Scientist: A lysine stands out at this site, in a loop just past a helix, with a proline next to it and an arginine a little further on. It belongs to the target, the MIF-like protein mif-2 from Rhabditina, and the binder is a nanobody.

The target sequence is: MPMVRVATNLPNEKVPVDFEIRLTDLLARSMGKPRERIAVEIAAGARLVHGATHDPVTVISIKSIGAVSAEDNIRNTAAITEFCGKELGLPKDKVVITFHDLPPATVGFNGTTVAEANKK

The starting nanobody is: QVQLVESGGGLVRTGGSLRLSCAASGSTSGIYNMKWYRQAPGLQREWIATIIDDDDTYYASSVEGRFTGSRENEETVYLYLNNLEPEDTAVYYCEVFDDDDYRYYWGQGTQVTVSS

Modelled complex:
Amino acid sequence: MPMVRVATNLPNEKVPVDFEIRLTDLLARSMGKPRERIAVEIAAGARLVHGATHDPVTVISIKSIGAVSAEDNIRNTAAITEFCGKELGLPKDKVVITFHDLPPATVGFNGTTVAEANKK
Amino acid sequence: QVQLVESGGGLVRTGGSLRLSCAASGSTSGIYNMKWYRQAPGLQREWIATIIDDDDTYYASSVEGRFTGSRENEETVYLYLNNLEPEDTAVYYCEVFDDDDYRYYWGQGTQVTVSS
Repeated sequence: MPMVRVATNLPNEKVPVDFEIRLTDLLARSMGKPRERIAVEIAAGARLVHGATHDPVTVISIKSIGAVSAEDNIRNTAAITEFCGKELGLPKDKVVITFHDLPPATVGFNGTTVAEANKK
Repeated sequence: QVQLVESGGGLVRTGGSLRLSCAASGSTSGIYNMKWYRQAPGLQREWIATIIDDDDTYYASSVEGRFTGSRENEETVYLYLNNLEPEDTAVYYCEVFDDDDYRYYWGQGTQVTVSS
């Protein structure tokens, strides 16, 4: 259940229509997760600087129960960085990604935690 | 409640080929990708392939171009090992992460031995 937040100082008008759907499809392929299990948020127009400059940049947070091994993260960094270059015009050093492996006890879904749901 | 069984290992000469299979059973509805790892004697377990479907396969650089993965169905994947070298000698494991119970499952492994 990947949960992805894309923060960028690019204005909303410079983000392609359906960026979040296209990123969902990329991640479904590269993370090996069904589209239905992926949430993508884009926060365009953010007050965001990198290196104390207002140059275009994105900071991306990926939270997932699993699918964030070291090898997964290398592959997914390359794929997302290329995608952001193509879709947002950002150079590689302006795409910053963090990956967070979440314990099932820290994720709520369907009215309970994932850990509690798995106690059967 | 997923069980994984690897098979197809054996002894082959340098340059030979093998087909490994991984069969999942039990509650398999949450299985979307299947991974292959290997562990040579005295080394740490190494990721070698991720198989989502026939068009979405990913490989470690050490095996890319020589190994090919394929997926027969939701429960079964293959790994075709071609142009085998002595350094490919290892126990080969499959692994799944089940998206219904959020647990990792591993098979028992299958031994591949490549003689010179």

Colleague: The structures are all computed, and every effect on binding is judged by a model's interface score rather than measured. Numbering runs sequentially along each chain, with no antibody scheme. Each variant is built on the working design, the best so far, and compared with it.

Scientist: What happens on changing the binder's tyrosine 58 to arginine?

Colleague: Computed binding goes down. Tyr58, in CDR2, lies against the target's Arg75, and the variant has no reliable pose. An aromatic ring makes a good surface for an arginine to rest on, whereas a second arginine would probably repel it.

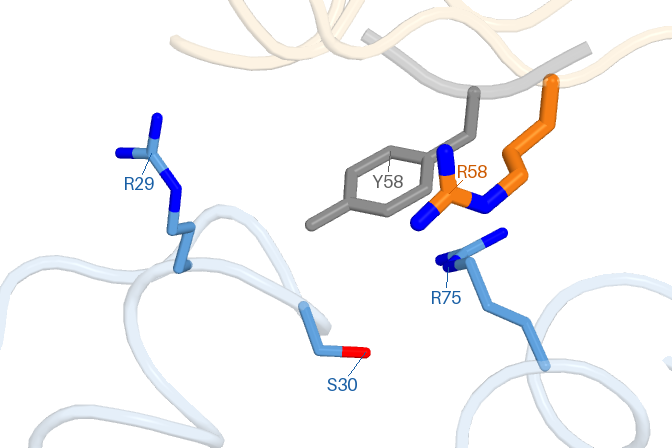
Tyrosine 58 to arginine near the target's Arg29, Ser30 and Arg75, with the old side chain gray, the new one orange and target residues blue. Here and below, any dashes link polar atoms that lie close in one sampled model; only those that persist from model to model count as bonds in the text.

Scientist: And tyrosine 32 to serine, together with tyrosine 102 to alanine?

Colleague: That variant is inferior by the score. Tyr32 in CDR1 rests on the target's Pro34, and Tyr102 in CDR3 covers the target's Ile65 and Val114. With both rings gone, the model cannot place the binder with confidence. Lost nonpolar contact is a plausible cause, but the blame can't be divided between the substitutions.

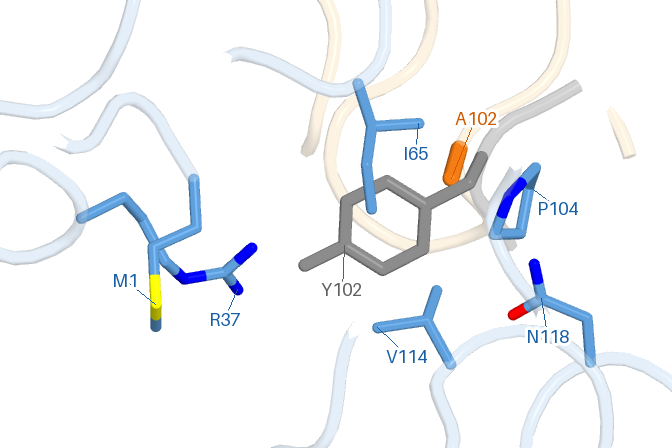
Tyrosine 102 to alanine, with target residues including Arg37, Ile65 and Val114.

Scientist: What about arginine 103 to glutamine?

Colleague: The score holds about level, so the working design keeps its arginine. Either side chain at this CDR3 position only grazes the target's Asn118, which suggests that the charge contributes little.

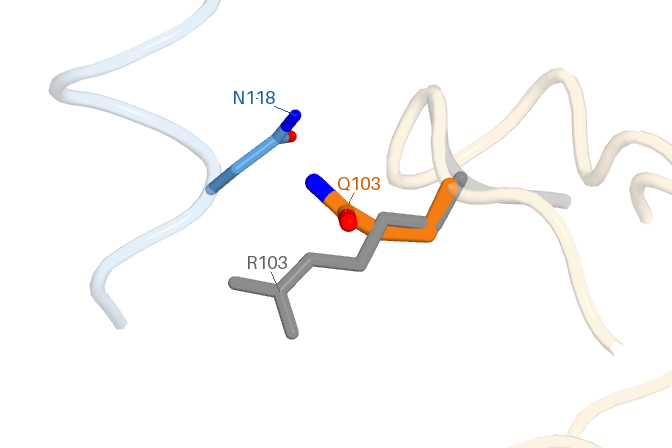
Arginine 103 to glutamine beside the target's Asn118.

Scientist: Suppose the substitution is tyrosine 102 to leucine.

Colleague: Predicted binding falls. Leucine might seem a natural partner for the target's Ile65 and Val114, but no dependable pose replaces the one tyrosine had. Apparently being hydrophobic is not enough here. The target's Arg37 is also nearby, so reach and a polar tip may matter.

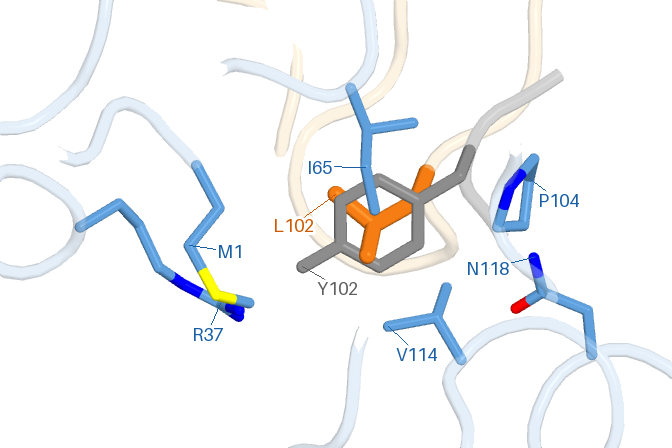
Tyrosine 102 to leucine, shown with the target's Arg37, Ile65, Val114 and neighbors.

Scientist: How does aspartate 99 to lysine fare?

Colleague: It is inferior by the score. Asp99 in CDR3 lies against the target's Lys33, forms a salt bridge with it, and makes a backbone hydrogen bond to the target's Arg37. Lysine brings a long, positive side chain toward those two positive residues, which may be why the placement becomes uncertain.

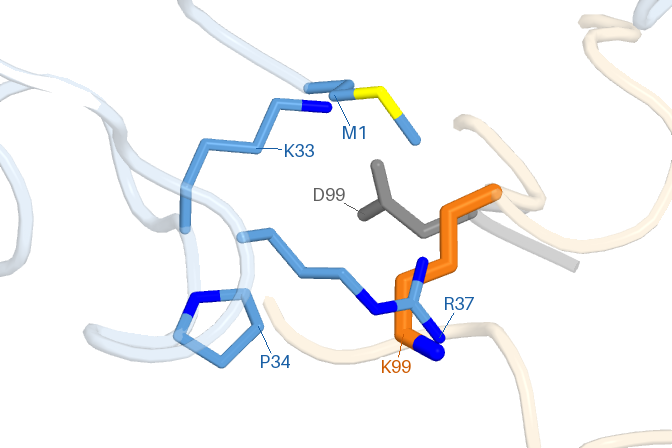
Aspartate 99 to lysine, laid onto the earlier design's pose, with the target's Met1, Lys33, Pro34 and Arg37.

Scientist: What does aspartate 56 to serine do?

Colleague: It sends computed binding down. Asp56 in CDR2 makes a salt bridge with Arg29 on a target helix. Serine is shorter and uncharged, and the variant lacks a convincing pose, so that charge pair probably helps hold CDR2 in place.

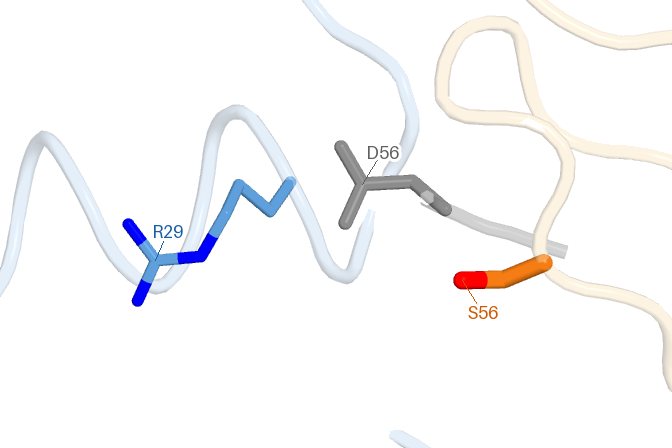
Aspartate 56 to serine opposite the target's Arg29.

Scientist: And aspartate 99 to alanine with aspartate 101 to threonine?

Colleague: By the score, the pair is inferior. Alanine has no polar group to offer the target's Lys33, while Asp101, also in CDR3, had a backbone hydrogen bond to the target's Asn118. Threonine could in principle keep that bond, but without a trustworthy pose I can't say whether it does, or which substitution is responsible.

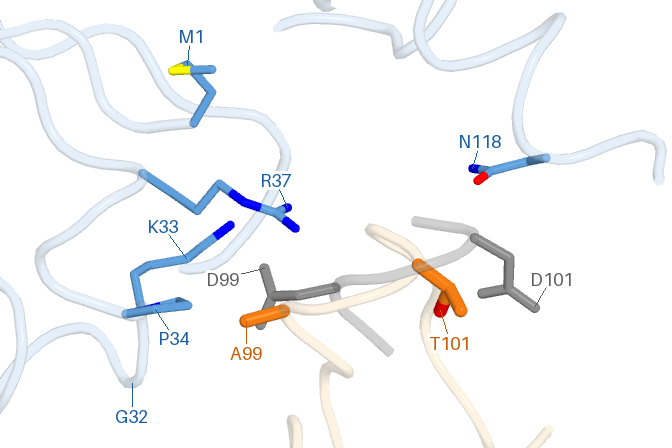
Aspartate 99 to alanine and aspartate 101 to threonine, with target residues including Lys33, Arg37 and Asn118.

Scientist: What comes of tyrosine 102 to glutamine?

Colleague: Computed binding drops. The ring's contact with the target's Ile65 and Val114 is given up, and no clear binding arrangement emerges. A neutral amide seems to offer too little in exchange. The starting nanobody remains the working design.

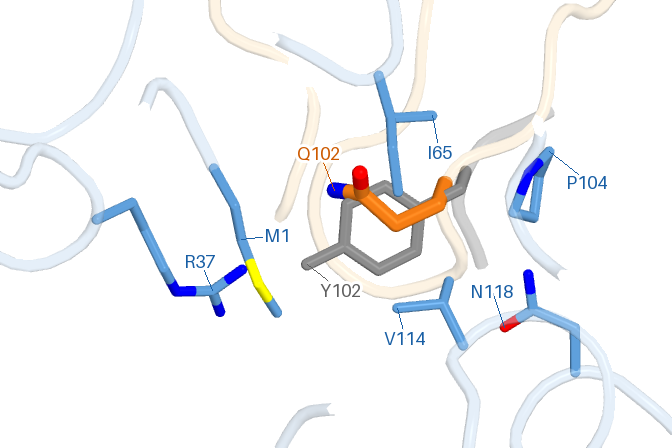
Tyrosine 102 to glutamine near the target's Arg37, Ile65 and Val114.

Scientist: How about aspartate 101 to arginine?

Colleague: Predicted binding is essentially unchanged, and the substitution isn't kept. The hydrogen bond to the target's Asn118 persists with either residue. It uses the backbone, which probably explains why even reversing the side chain's charge matters so little.

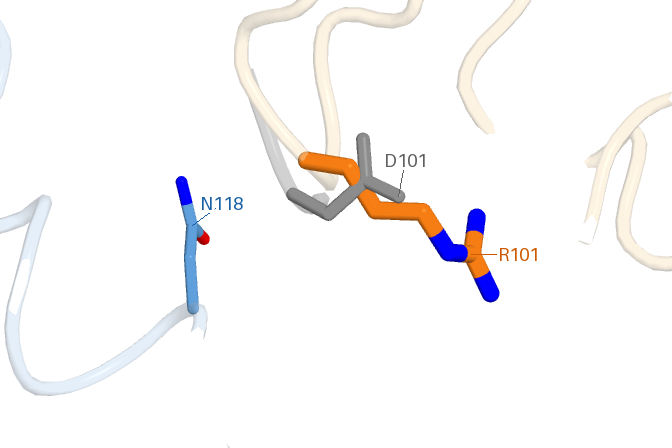
Aspartate 101 to arginine next to the target's Asn118.

Scientist: What if we take phenylalanine 97 to leucine and tyrosine 104 to leucine?

Colleague: That variant roughly ties with the working design, which stays as it is. Both positions are in CDR3. Phe97 lies on the target's Ile65 and Gly66, while Leu97 keeps only Gly66. Tyr104 brushes the target's Gly66 and Ala67, and Leu104 makes no consistent contact. The lost contacts appear to carry little weight in this design.

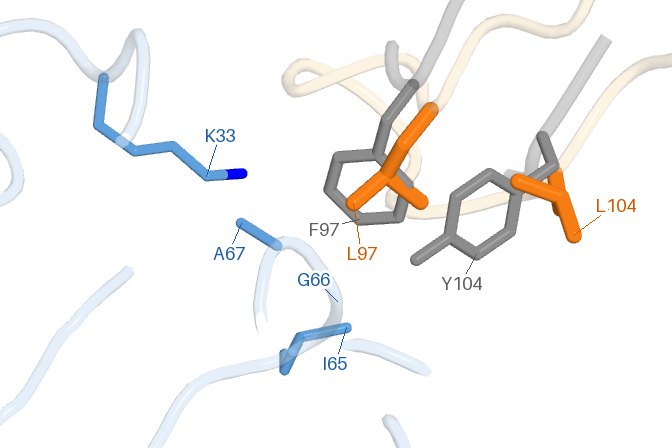
Phenylalanine 97 to leucine and tyrosine 104 to leucine, with the target's Lys33, Ile65, Gly66 and Ala67.

Scientist: And aspartate 99 to lysine combined with aspartate 100 to histidine?

Colleague: Computed binding goes down, and the pose is unresolved. These CDR3 aspartates formed salt bridges with the target's Lys33 and Arg37, respectively, and both acids are removed. Lys99 was already unfavorable alone, so this says little about His100.

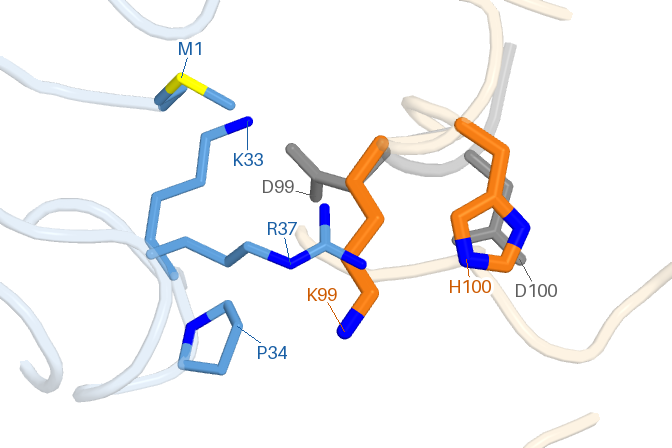
Aspartate 99 to lysine and aspartate 100 to histidine, laid onto the earlier design's pose, near the target's Lys33, Pro34 and Arg37.

Scientist: What is the result of tyrosine 32 to arginine?

Colleague: An inferior variant by the score, with no settled pose. The flat ring that met the target's Pro34 becomes a flexible, positive side chain. It probably fits the proline less well, and it may also be repelled by the target's nearby Lys33 and Arg37.

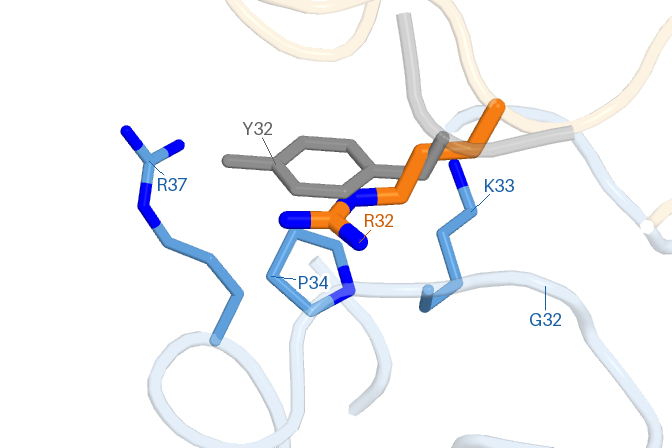
Tyrosine 32 to arginine beside the target's Gly32, Lys33, Pro34 and Arg37.

Scientist: What about aspartate 99 to asparagine?

Colleague: Computed binding goes up by a large margin, and this becomes the working design. The salt bridge to the target's Lys33 gives way to a hydrogen bond. Asn99 still lies against that lysine and keeps the backbone bond to the target's Arg37, while adding contact with Pro34 and a hydrogen bond to the backbone of Gly32 in the same target loop.

Asparagine is about the size of aspartate, but its amide can donate a hydrogen bond as well as accept one. I infer that this suits a loop presenting both a lysine and a backbone carbonyl.

Nearby contacts shift too. The binder's Tyr32 gains contact with the target's Gly32, and the binder's Ile52 with the target's Arg29. The binder's Asn33 moves its hydrogen bond from the backbone of the target's Met31 to that of Ser30.

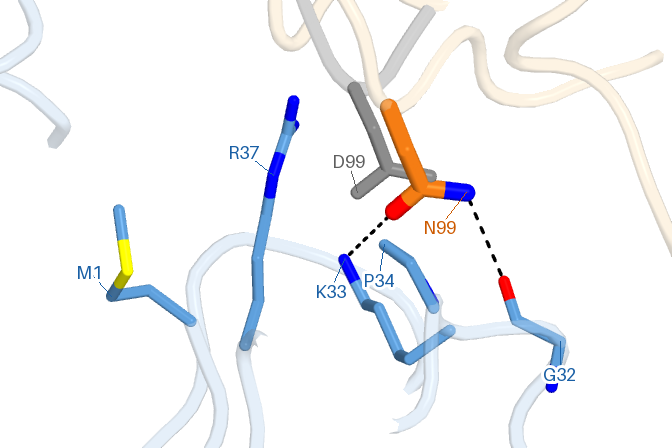
Aspartate 99 to asparagine, with the target's Met1, Gly32, Lys33, Pro34 and Arg37.

Scientist: How does it go with asparagine 33 to isoleucine plus tyrosine 102 to glutamate?

Colleague: The variant is superior by the score, and both substitutions join Asn99 in the working design. In CDR1, Ile33 trades the hydrogen bond to the target's Ser30 backbone for close contact with the target's Met31 and Gly32. Tyr102 had by now acquired a hydrogen bond to the target's Arg37. Glu102 makes salt bridges with both that arginine and the target's Lys33, while still touching Ile65 and Val114. The binder's Tyr104 also settles onto the target's Gly66.

Glutamate's carbon chain can meet the nonpolar patch while its tip pairs with the positive residues, a charge pairing that leucine and glutamine cannot offer. But those were tried with Asp99 present, and Ile33 arrives together with Glu102, so neither new residue can take the credit alone.

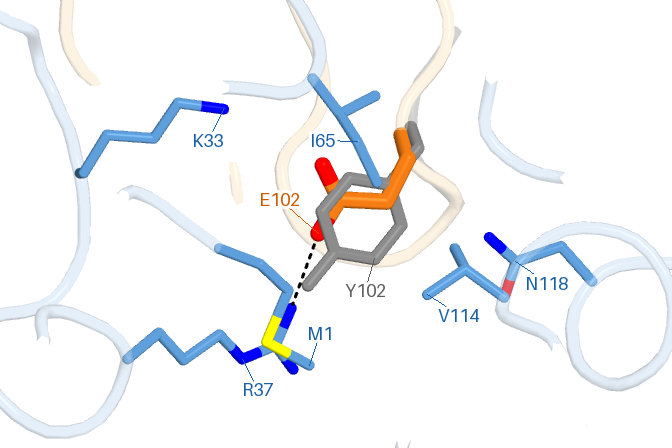
Tyrosine 102 to glutamate, with target residues including Lys33, Arg37, Ile65 and Val114.

Scientist: And tyrosine 32 to phenylalanine?

Colleague: Computed binding stays about where it was, and Tyr32 is retained. Both rings sit against the target's Gly32 and Pro34. That suggests the ring does the work and the hydroxyl is dispensable.

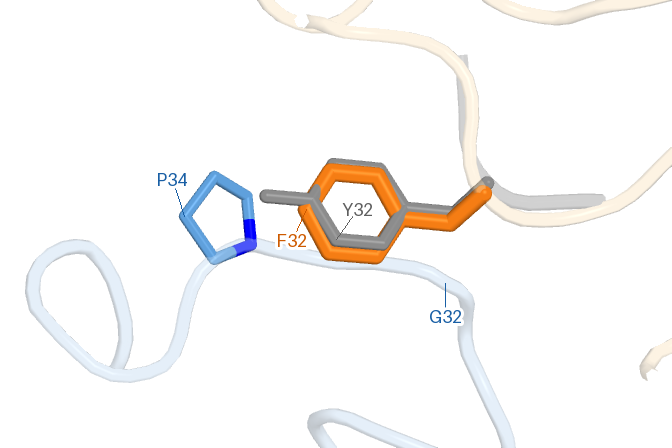
Tyrosine 32 to phenylalanine against the target's Gly32 and Pro34.

Scientist: What happens with tyrosine 58 to aspartate?

Colleague: Computed binding goes down steeply, so Tyr58 stays. Asp58 forms a salt bridge with the target's Arg75, but the ring's contact is lost, as is a hydrogen bond from the binder's Thr50 to the target's Glu71. The binder's Lys35 is no longer close to the like-charged Arg75, though any relief seems insufficient. Since both a positive and a negative replacement fare badly, the broad ring is probably what counts.

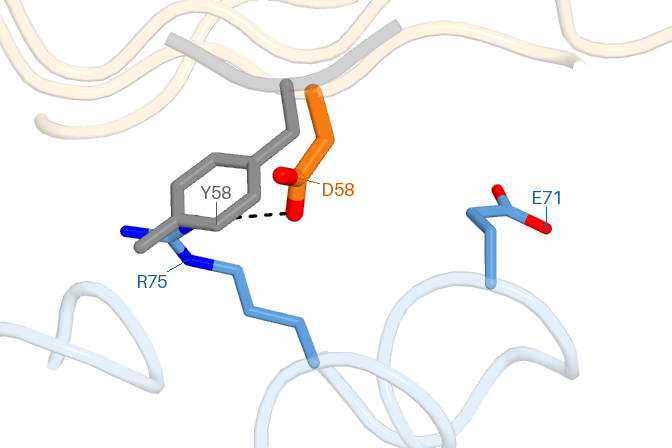
Tyrosine 58 to aspartate near the target's Glu71 and Arg75.

Scientist: Which design comes out best overall?

Colleague: The one carrying asparagine 33 to isoleucine, aspartate 99 to asparagine and tyrosine 102 to glutamate. It is far superior to the start by the score, and its interface is predicted with confidence.

Its sequence is: QVQLVESGGGLVRTGGSLRLSCAASGSTSGIYIMKWYRQAPGLQREWIATIIDDDDTYYASSVEGRFTGSRENEETVYLYLNNLEPEDTAVYYCEVFDNDDERYYWGQGTQVTVSS

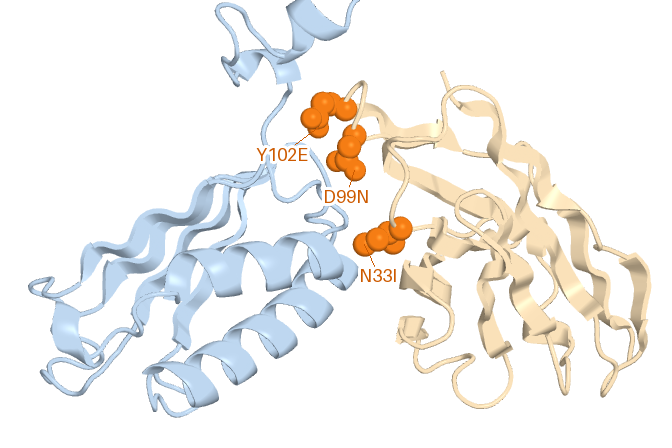
The whole final complex, with the target pale blue, the binder pale orange and the side chains that differ from the start as orange spheres.

Scientist: So what does this target want from a binder?

Colleague: Above all, the predictions favor a close fit to the target loop from Gly32 to Arg37. That means a small amide at binder position 99, the clearest single gain, and an aromatic ring at 32 against the target's Pro34. With Asn99 in place, they favor Ile33 and Glu102 as a pair, the first on the target's Met31 and Gly32, the second spanning its Lys33, Arg37, Ile65 and Val114.

In CDR2 they favor an acid at 56 for the target's Arg29 and tyrosine at 58 for its Arg75. The binder's Lys35, Trp47 and Thr50 meet the target around Glu71 and Asp72, though they were never varied. Positions 101 and 103 look tolerant, as do 97 and 104 in the starting design.

The predictions argue against positive side chains at 32, 58 and 99, against leucine or glutamine at 102 in the starting design, and against giving up the ring at 58 for a salt bridge.